# Designing a Minibinder for Bacterial Chorismate Mutase

Our target is a bacterial chorismate mutase.

Target sequence: MNSAPEHRRPSDDEAQQILQSLRDELDGLDAILLETLRQRLVCCCRIGLHKRNHAIPMMQPHRIGVVQQRAAAFAAEHGMSPAFLRVLFELIIAETCRLEDEIIGAPVA

Starting minibinder: MTQAEATALLAIALWPSLARELVPDERERRRYIARANEYERRVKAGEFSDELRREIFANFVAFLERDLPKQ

Here is the predicted structure of the unmutated complex.
Amino acid sequence: MNSAPEHRRPSDDEAQQILQSLRDELDGLDAILLETLRQRLVCCCRIGLHKRNHAIPMMQPHRIGVVQQRAAAFAAEHGMSPAFLRVLFELIIAETCRLEDEIIGAPVA
Amino acid sequence: MTQAEATALLAIALWPSLARELVPDERERRRYIARANEYERRVKAGEFSDELRREIFANFVAFLERDLPKQ
Repeated sequence: MNSAPEHRRPSDDEAQQILQSLRDELDGLDAILLETLRQRLVCCCRIGLHKRNHAIPMMQPHRIGVVQQRAAAFAAEHGMSPAFLRVLFELIIAETCRLEDEIIGAPVA
Repeated sequence: MTQAEATALLAIALWPSLARELVPDERERRRYIARANEYERRVKAGEFSDELRREIFANFVAFLERDLPKQ
């Protein structure tokens, strides 16, 4: 007798619905993250153009330090891994520096 | 794919969103986007060279300059 029915219980269906709802929320957060990164890249293009037009050196070590210090402070405030945010912003900064380099060095059209 | 090639493709990928933000006239905006699409095609077809790299970024910079206040 003591065998449970072979069909899924209502609580299993509810758990799957909750999981799908959480995945939908995660997809929404990922979209916001990606759009923010795109906007950051656009801003860096405008910064690169400004540096080009005013002969400002491409390398801004103080600014890189400020960005990394801000990431570390955020990690401390929210209990996040400082190493994770440092590596994340190293990747973001490297990408934007390459783009700024090309903009600054581009020939006149 | 080289790093220089990847950076050029990044600029090309940003071009349509910049056109939508910076160019209100739909016909003119479509022309800028079409240029970016043609550069993407040429790069992905293996036509990437230092000359093409310079041409892409010269035109990208000229495009970005539309956003600056006139002096």

The structures and binding effects we discuss all come from computation, not from measurement.

## 1. P69A

We begin with P69A, which is predicted to be neutral. The binder's Pro69 lies in a loop near the end of the chain and has no steady contact with the target. Neither does alanine, so the replacement has little to gain or lose at the interface. The starting design remains our parent, the best design so far and the one we edit next.

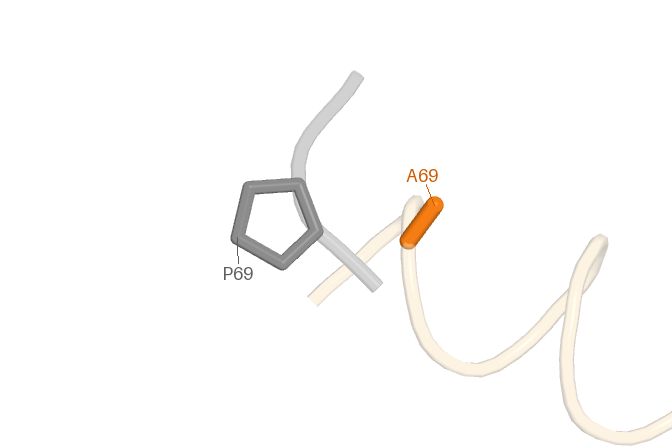
P69A, with the old binder laid onto the new pose, the old side chain gray and the new one orange; target residues, blue in these close-ups, are too distant to be drawn here. In every panel, a dashed line is a polar contact in that particular model; the text follows the consensus of the predictions, so the two can differ.

## 2. L10K

L10K is predicted to impair binding severely. In the parent, Leu10 of helix 1 rests against the target's Leu41, Glu95 and Leu99. With lysine, the binder can no longer be placed confidently on the target. The likely trouble is a charge between two leucines, where shedding water is costly, and nearby Glu95 apparently cannot compensate. We keep leucine.

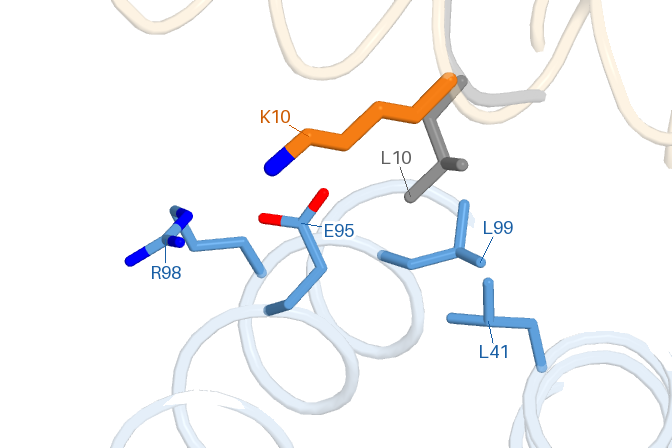
L10K, with the variant laid onto the parent's pose, beside target Leu41, Glu95, Arg98 and Leu99.

## 3. F57A

With F57A, the modelled interaction gets much weaker. The binder's Phe57, in helix 3, lies against the target's Glu102, and the alanine variant has no reliable bound arrangement. Glutamate has a charged tip, but its methylene groups offer a surface that a ring can cover. Cutting that ring back to a methyl group probably leaves a gap, so Phe57 stays.

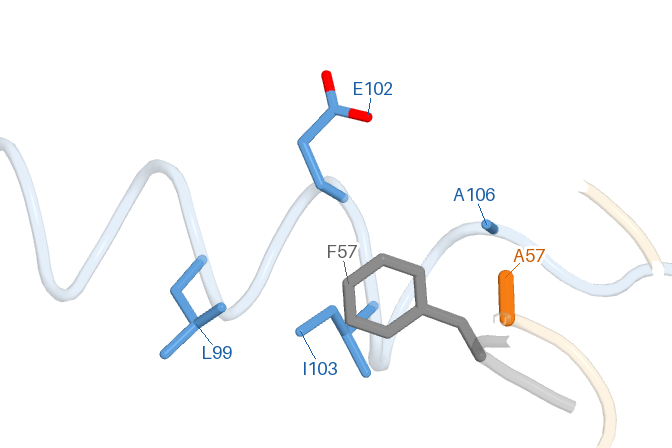
F57A, shown with target Leu99, Glu102, Ile103 and Ala106.

## 4. V61P

V61P is predicted to be strongly deleterious. Val61 sits within the binder's helix 3, touching the target's Arg52 and Ile103, and with proline the docking becomes uncertain. Proline lacks the amide hydrogen needed for a helical hydrogen bond, so it may distort the helix that presents Phe57, Phe60 and Leu64. We cannot separate that effect from the loss of valine's own packing. The parent stands.

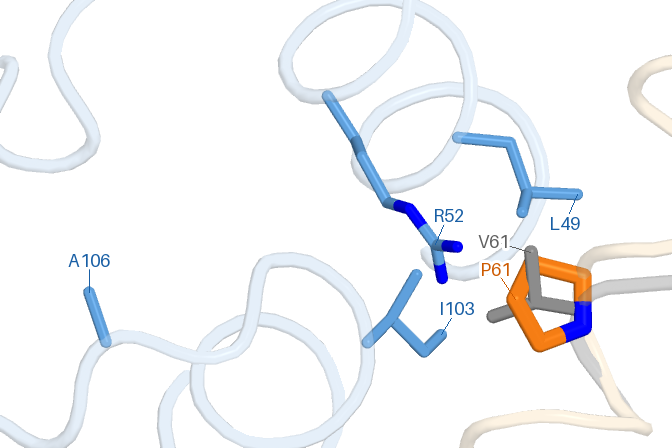
V61P, shown with target Leu49, Arg52, Ile103 and Ala106.

## 5. D67E

D67E is predicted to improve binding. The binder's Asp67, in helix 3, forms a salt bridge with the target's Arg46, whereas glutamate, one methylene longer, finds no lasting partner. Other packing disappears too: binder Ser17 against target Arg38, Phe60 against Ile103, and Leu68 against Leu49.

So why the gain? These contacts do not explain it. Glutamate generally favors a helix more than aspartate does, and it may steady the end of helix 3, but that is an inference. This variant becomes the parent.

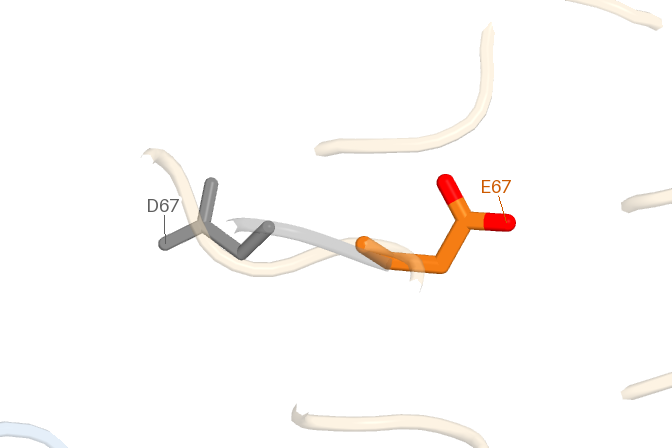
D67E, with the old binder laid onto the new pose and no target residue near enough to draw.

## 6. R54M

R54M leaves predicted binding essentially unchanged. Arg54, in the binder's helix 3, leans on the target's Pro107, in the loop at the end of the target chain. Methionine does the same. Both have long, flexible side chains, which suggests that this contact uses nonpolar surface and has no need of the charge. With nothing gained, we retain arginine.

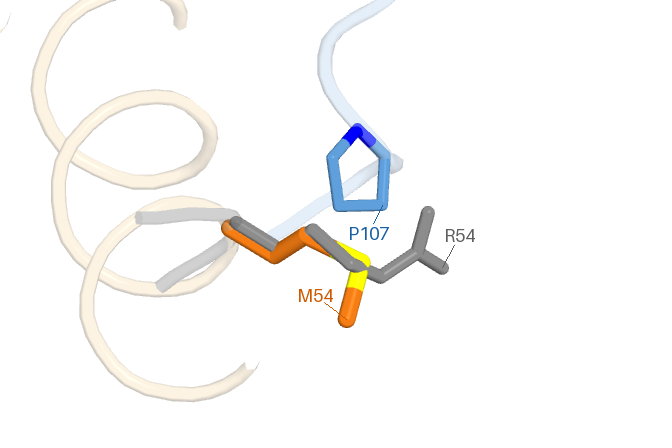
R54M beside target Pro107.

## 7. P69A with Glu67

We return to P69A, now in the parent carrying Glu67, and it is predicted to impair binding greatly. Here the binder's Pro69 just grazes the target's Arg46, and the alanine variant yields no dependable complex.

Recall that the same replacement was neutral in the starting design. So faint a contact hardly explains the difference. Perhaps proline's rigidity matters more once Asp67's salt bridge is gone, though we cannot establish that. We keep Pro69, and note that tolerance in one parent need not transfer to another.

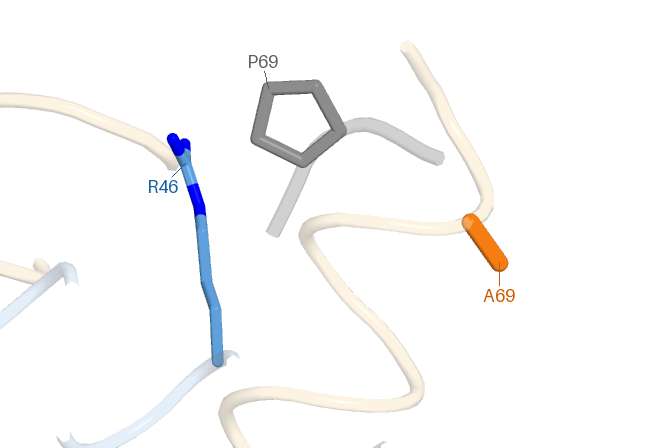
P69A, with the variant laid onto the parent's pose, near target Arg46.

## 8. Q3R

For Q3R, the prediction is neutral. Gln3, at the start of the binder's helix 1, lies alongside the target's Arg98. Arginine preserves that packing but brings two positive charges close together. Water may screen the repulsion, or the packing may offset it. Glutamine stays in the parent.

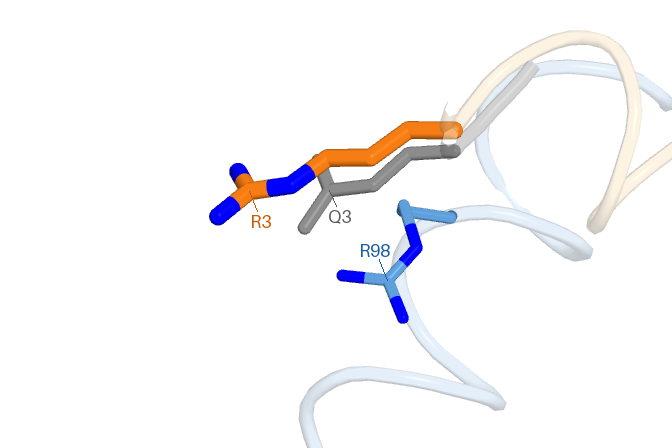
Q3R beside target Arg98.

## 9. R53A

The modelled interaction weakens sharply with R53A. In the parent, Arg53 of helix 3 makes a salt bridge with the target's Glu102. Alanine has neither the reach nor the charge, and no convincing placement of the binder emerges. Compare this with the neighboring Arg54, whose charge appears dispensable. Arg53 has an acidic partner, and that pairing probably helps anchor the helix. We keep it.

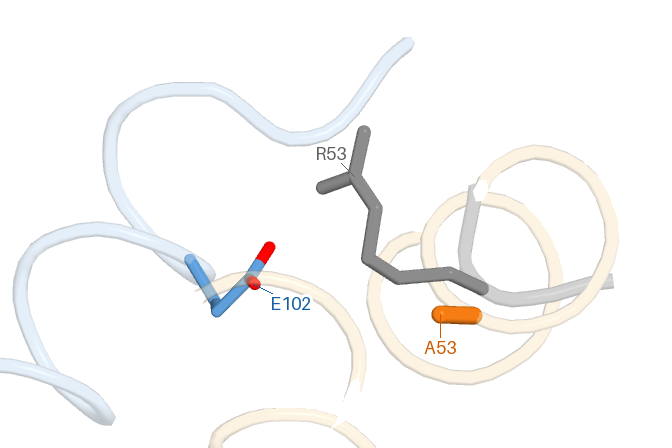
R53A, with the variant laid onto the parent's pose, next to target Glu102.

## 10. A58W

A58W is predicted to be deleterious. The binder's Ala58, in helix 3, fits against the target's Pro107 and Ala109. Tryptophan touches the same residues, so its much larger ring brings no new partner. A plausible reading is that the target's loop lies close to the helix here and accommodates a methyl group more comfortably. Alanine remains.

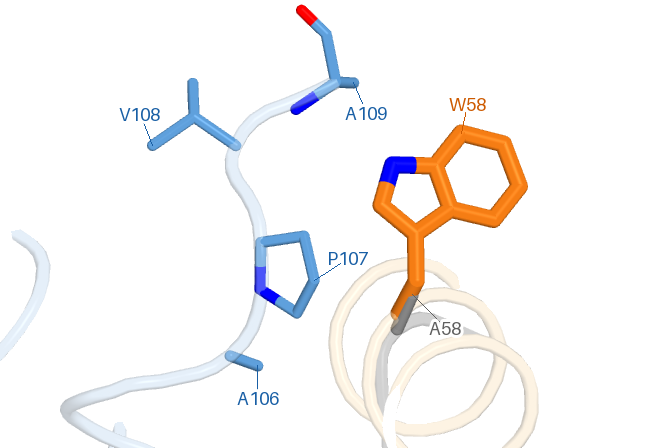
A58W, shown with target Ala106, Pro107, Val108 and Ala109.

## 11. P16K

P16K is predicted to be beneficial. Position 16 belongs to the binder's helix 1, and neither proline nor lysine makes a persistent contact with the target. The interface changes elsewhere: binder Gln3 gains a hydrogen bond to target Arg98, while binder Thr7 loses its packing against target Leu99.

The effect therefore seems indirect. Replacing proline restores a backbone amide hydrogen and may let helix 1 settle differently. We cannot tell whether lysine itself matters or whether other residues would serve. This variant, with Lys16 and Glu67, becomes the parent.

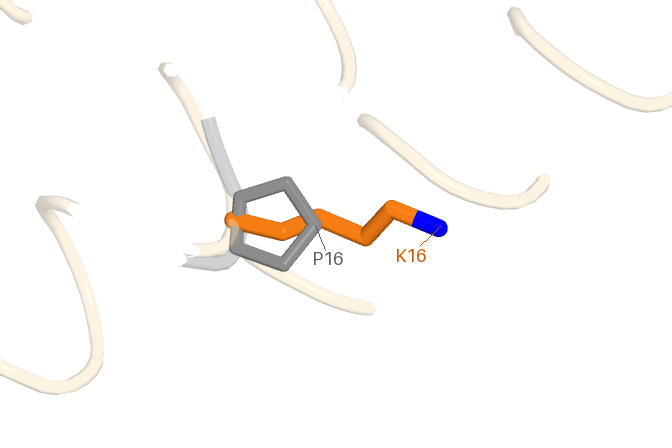
P16K, with no target residue close enough to be drawn.

## 12. L68I

L68I makes little difference to predicted binding. In this parent, Leu68, in the loop after helix 3, rests on the target's Arg46. Isoleucine keeps that contact, although binder Leu64 loses touch with target Leu49. The two side chains are equal in size and both nonpolar, and the site appears to accept either branching pattern. We stay with leucine.

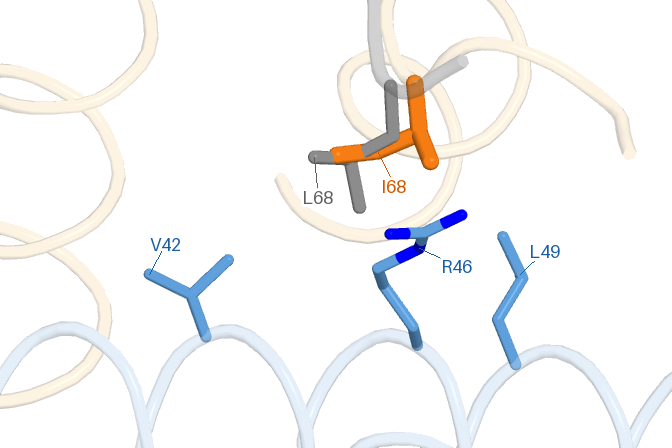
L68I, shown with target Val42, Arg46 and Leu49.

## 13. F57Y

F57Y is predicted to be neutral. Tyrosine lies against the target's Glu102 just as the binder's Phe57 does, while the hydrogen bond from binder Gln3 to target Arg98 drops out. Unlike alanine, tyrosine preserves the aromatic ring, which probably accounts for the tolerance. Its hydroxyl brings no evident advantage, so the parent keeps phenylalanine.

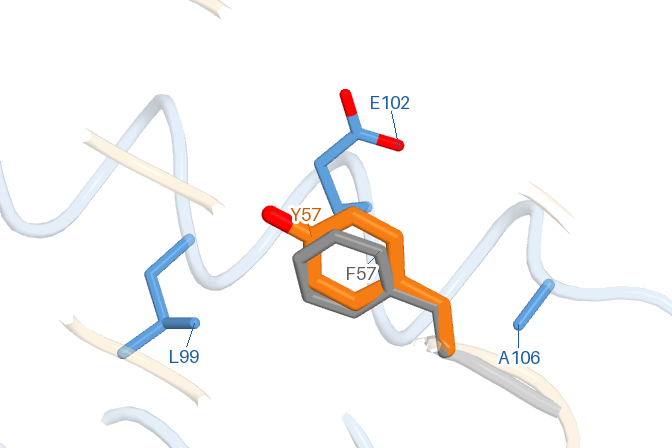
F57Y, shown with target Leu99, Glu102 and Ala106.

## 14. N59S

With N59S, the modelled interaction stays about as strong. Asn59, in the binder's helix 3, only brushes the target's Ala109, and the shorter serine makes no consistent contact. That marginal touch seems to contribute little, and we leave Asn59 in place.

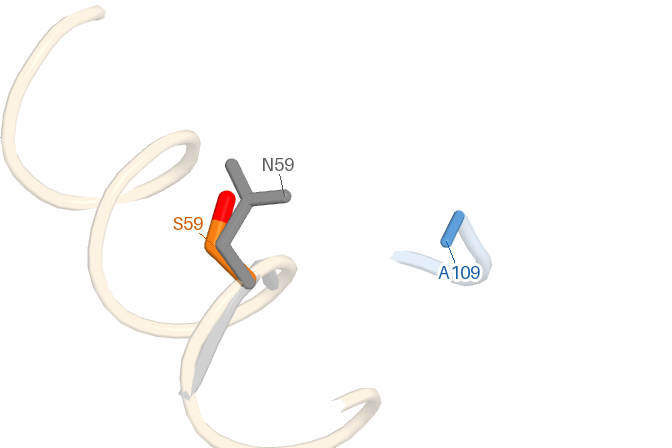
N59S near target Ala109.

## 15. E21Q

E21Q has no appreciable effect on predicted binding. Glu21, in the binder's helix 1, forms a salt bridge with the target's Arg38. Glutamine has a similar shape without the charge, and hydrogen-bonds to the same arginine. Elsewhere, binder Leu64 loses its contact with target Leu49. A neutral polar partner appears sufficient for Arg38, but it offers no gain, and Glu21 stays.

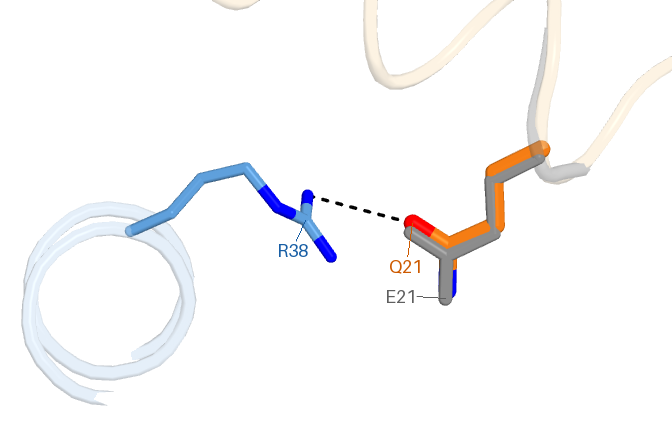
E21Q beside target Arg38.

## 16. F57I

F57I is predicted to impair binding. Like the binder's Phe57, isoleucine touches the target's Glu102. Binder Thr7 regains its packing against target Leu99, and the hydrogen bond from Gln3 to target Arg98 is lost. That bond also disappears with the neutral F57Y, so its loss is an unlikely explanation on its own.

Now compare the predictions at position 57: tyrosine is tolerated, isoleucine plainly worse, and alanine, in an earlier parent, far worse. Together they suggest a need for a broad, flat ring that a smaller aliphatic side chain only partly meets. We retain phenylalanine.

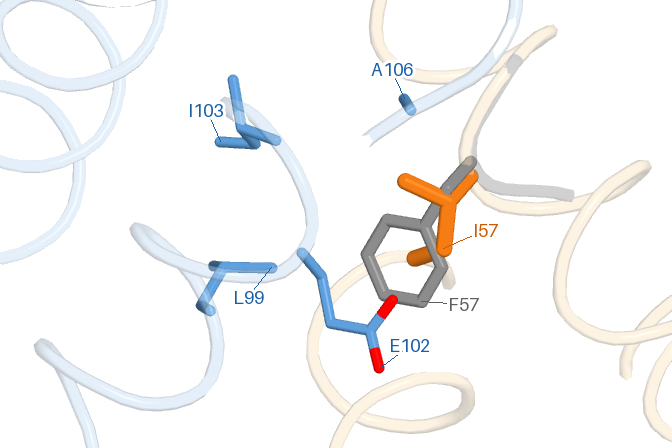
F57I, shown with target Leu99, Glu102, Ile103 and Ala106.

## 17. E65Q

E65Q is predicted to leave binding much as it is. Glu65, in the binder's helix 3, lies against the target's Leu49, and so does glutamine. The contact probably uses the methylene groups they share, with the charge playing little part. The parent is unchanged.

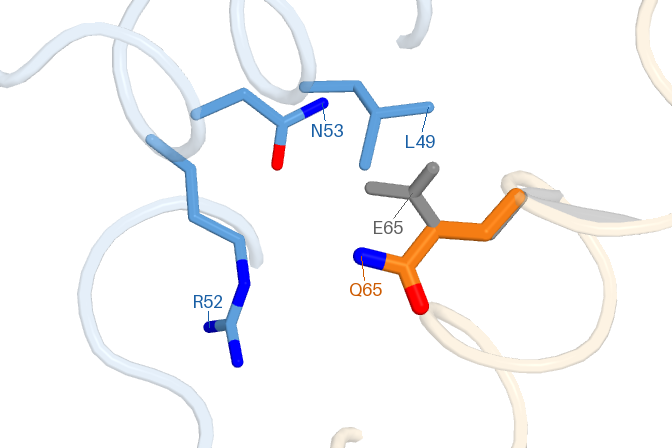
E65Q, shown with target Leu49, Arg52 and Asn53.

## What this target wants from a binder

The best design carries D67E and P16K, and is predicted to bind far better than the starting design, with a confidently modelled interface.

Final minibinder: MTQAEATALLAIALWKSLARELVPDERERRRYIARANEYERRVKAGEFSDELRREIFANFVAFLERELPKQ

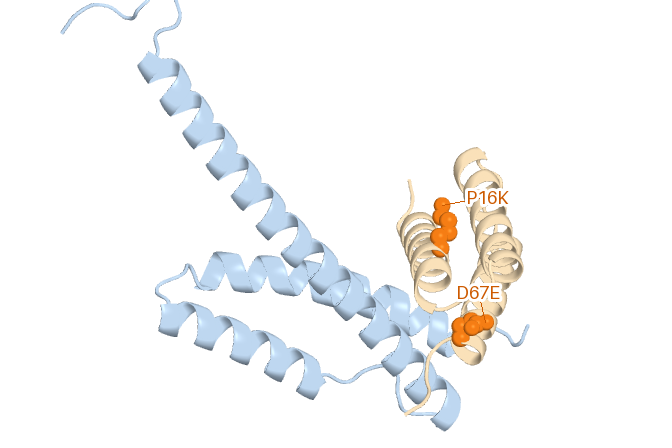
The final complex, with the target pale blue, the binder pale orange and the side chains that differ from the start as orange spheres.

Neither retained side chain holds a steady contact with the target, so the predictions favor attention to the binder's own conformation as well as its interface.

Along the binder's helix 1, they favor a nonpolar side chain at position 10, against the target's Leu41 and Glu95. Binder Leu14 and Leu18 extend that packing across target Leu41 and Val42, though neither is tested here. Polar partners meet the target's arginines: Gln3 pairs with Arg98, and Ser17 and Glu21 with Arg38. Glutamine serves about as well at position 21.

Along helix 3, the predictions favor arginine at position 53 and an aromatic ring at 57, both engaging the target's Glu102, with a small residue at 58 against target Pro107 and Ala109. Binder Val61 meets target Arg52 and Ile103, while the untested Phe60 and Leu64 cover target Cys45, Ile103 and Leu49. Binder positions 3, 54, 59, 65 and 68 tolerate the replacements tried.

Finally, the predictions argue against lysine at binder position 10, trimming Arg53 or Phe57, tryptophan at 58, and proline within the helices at 16 or 61. In the terminal loop, however, they favor keeping Pro69 once Glu67 is present.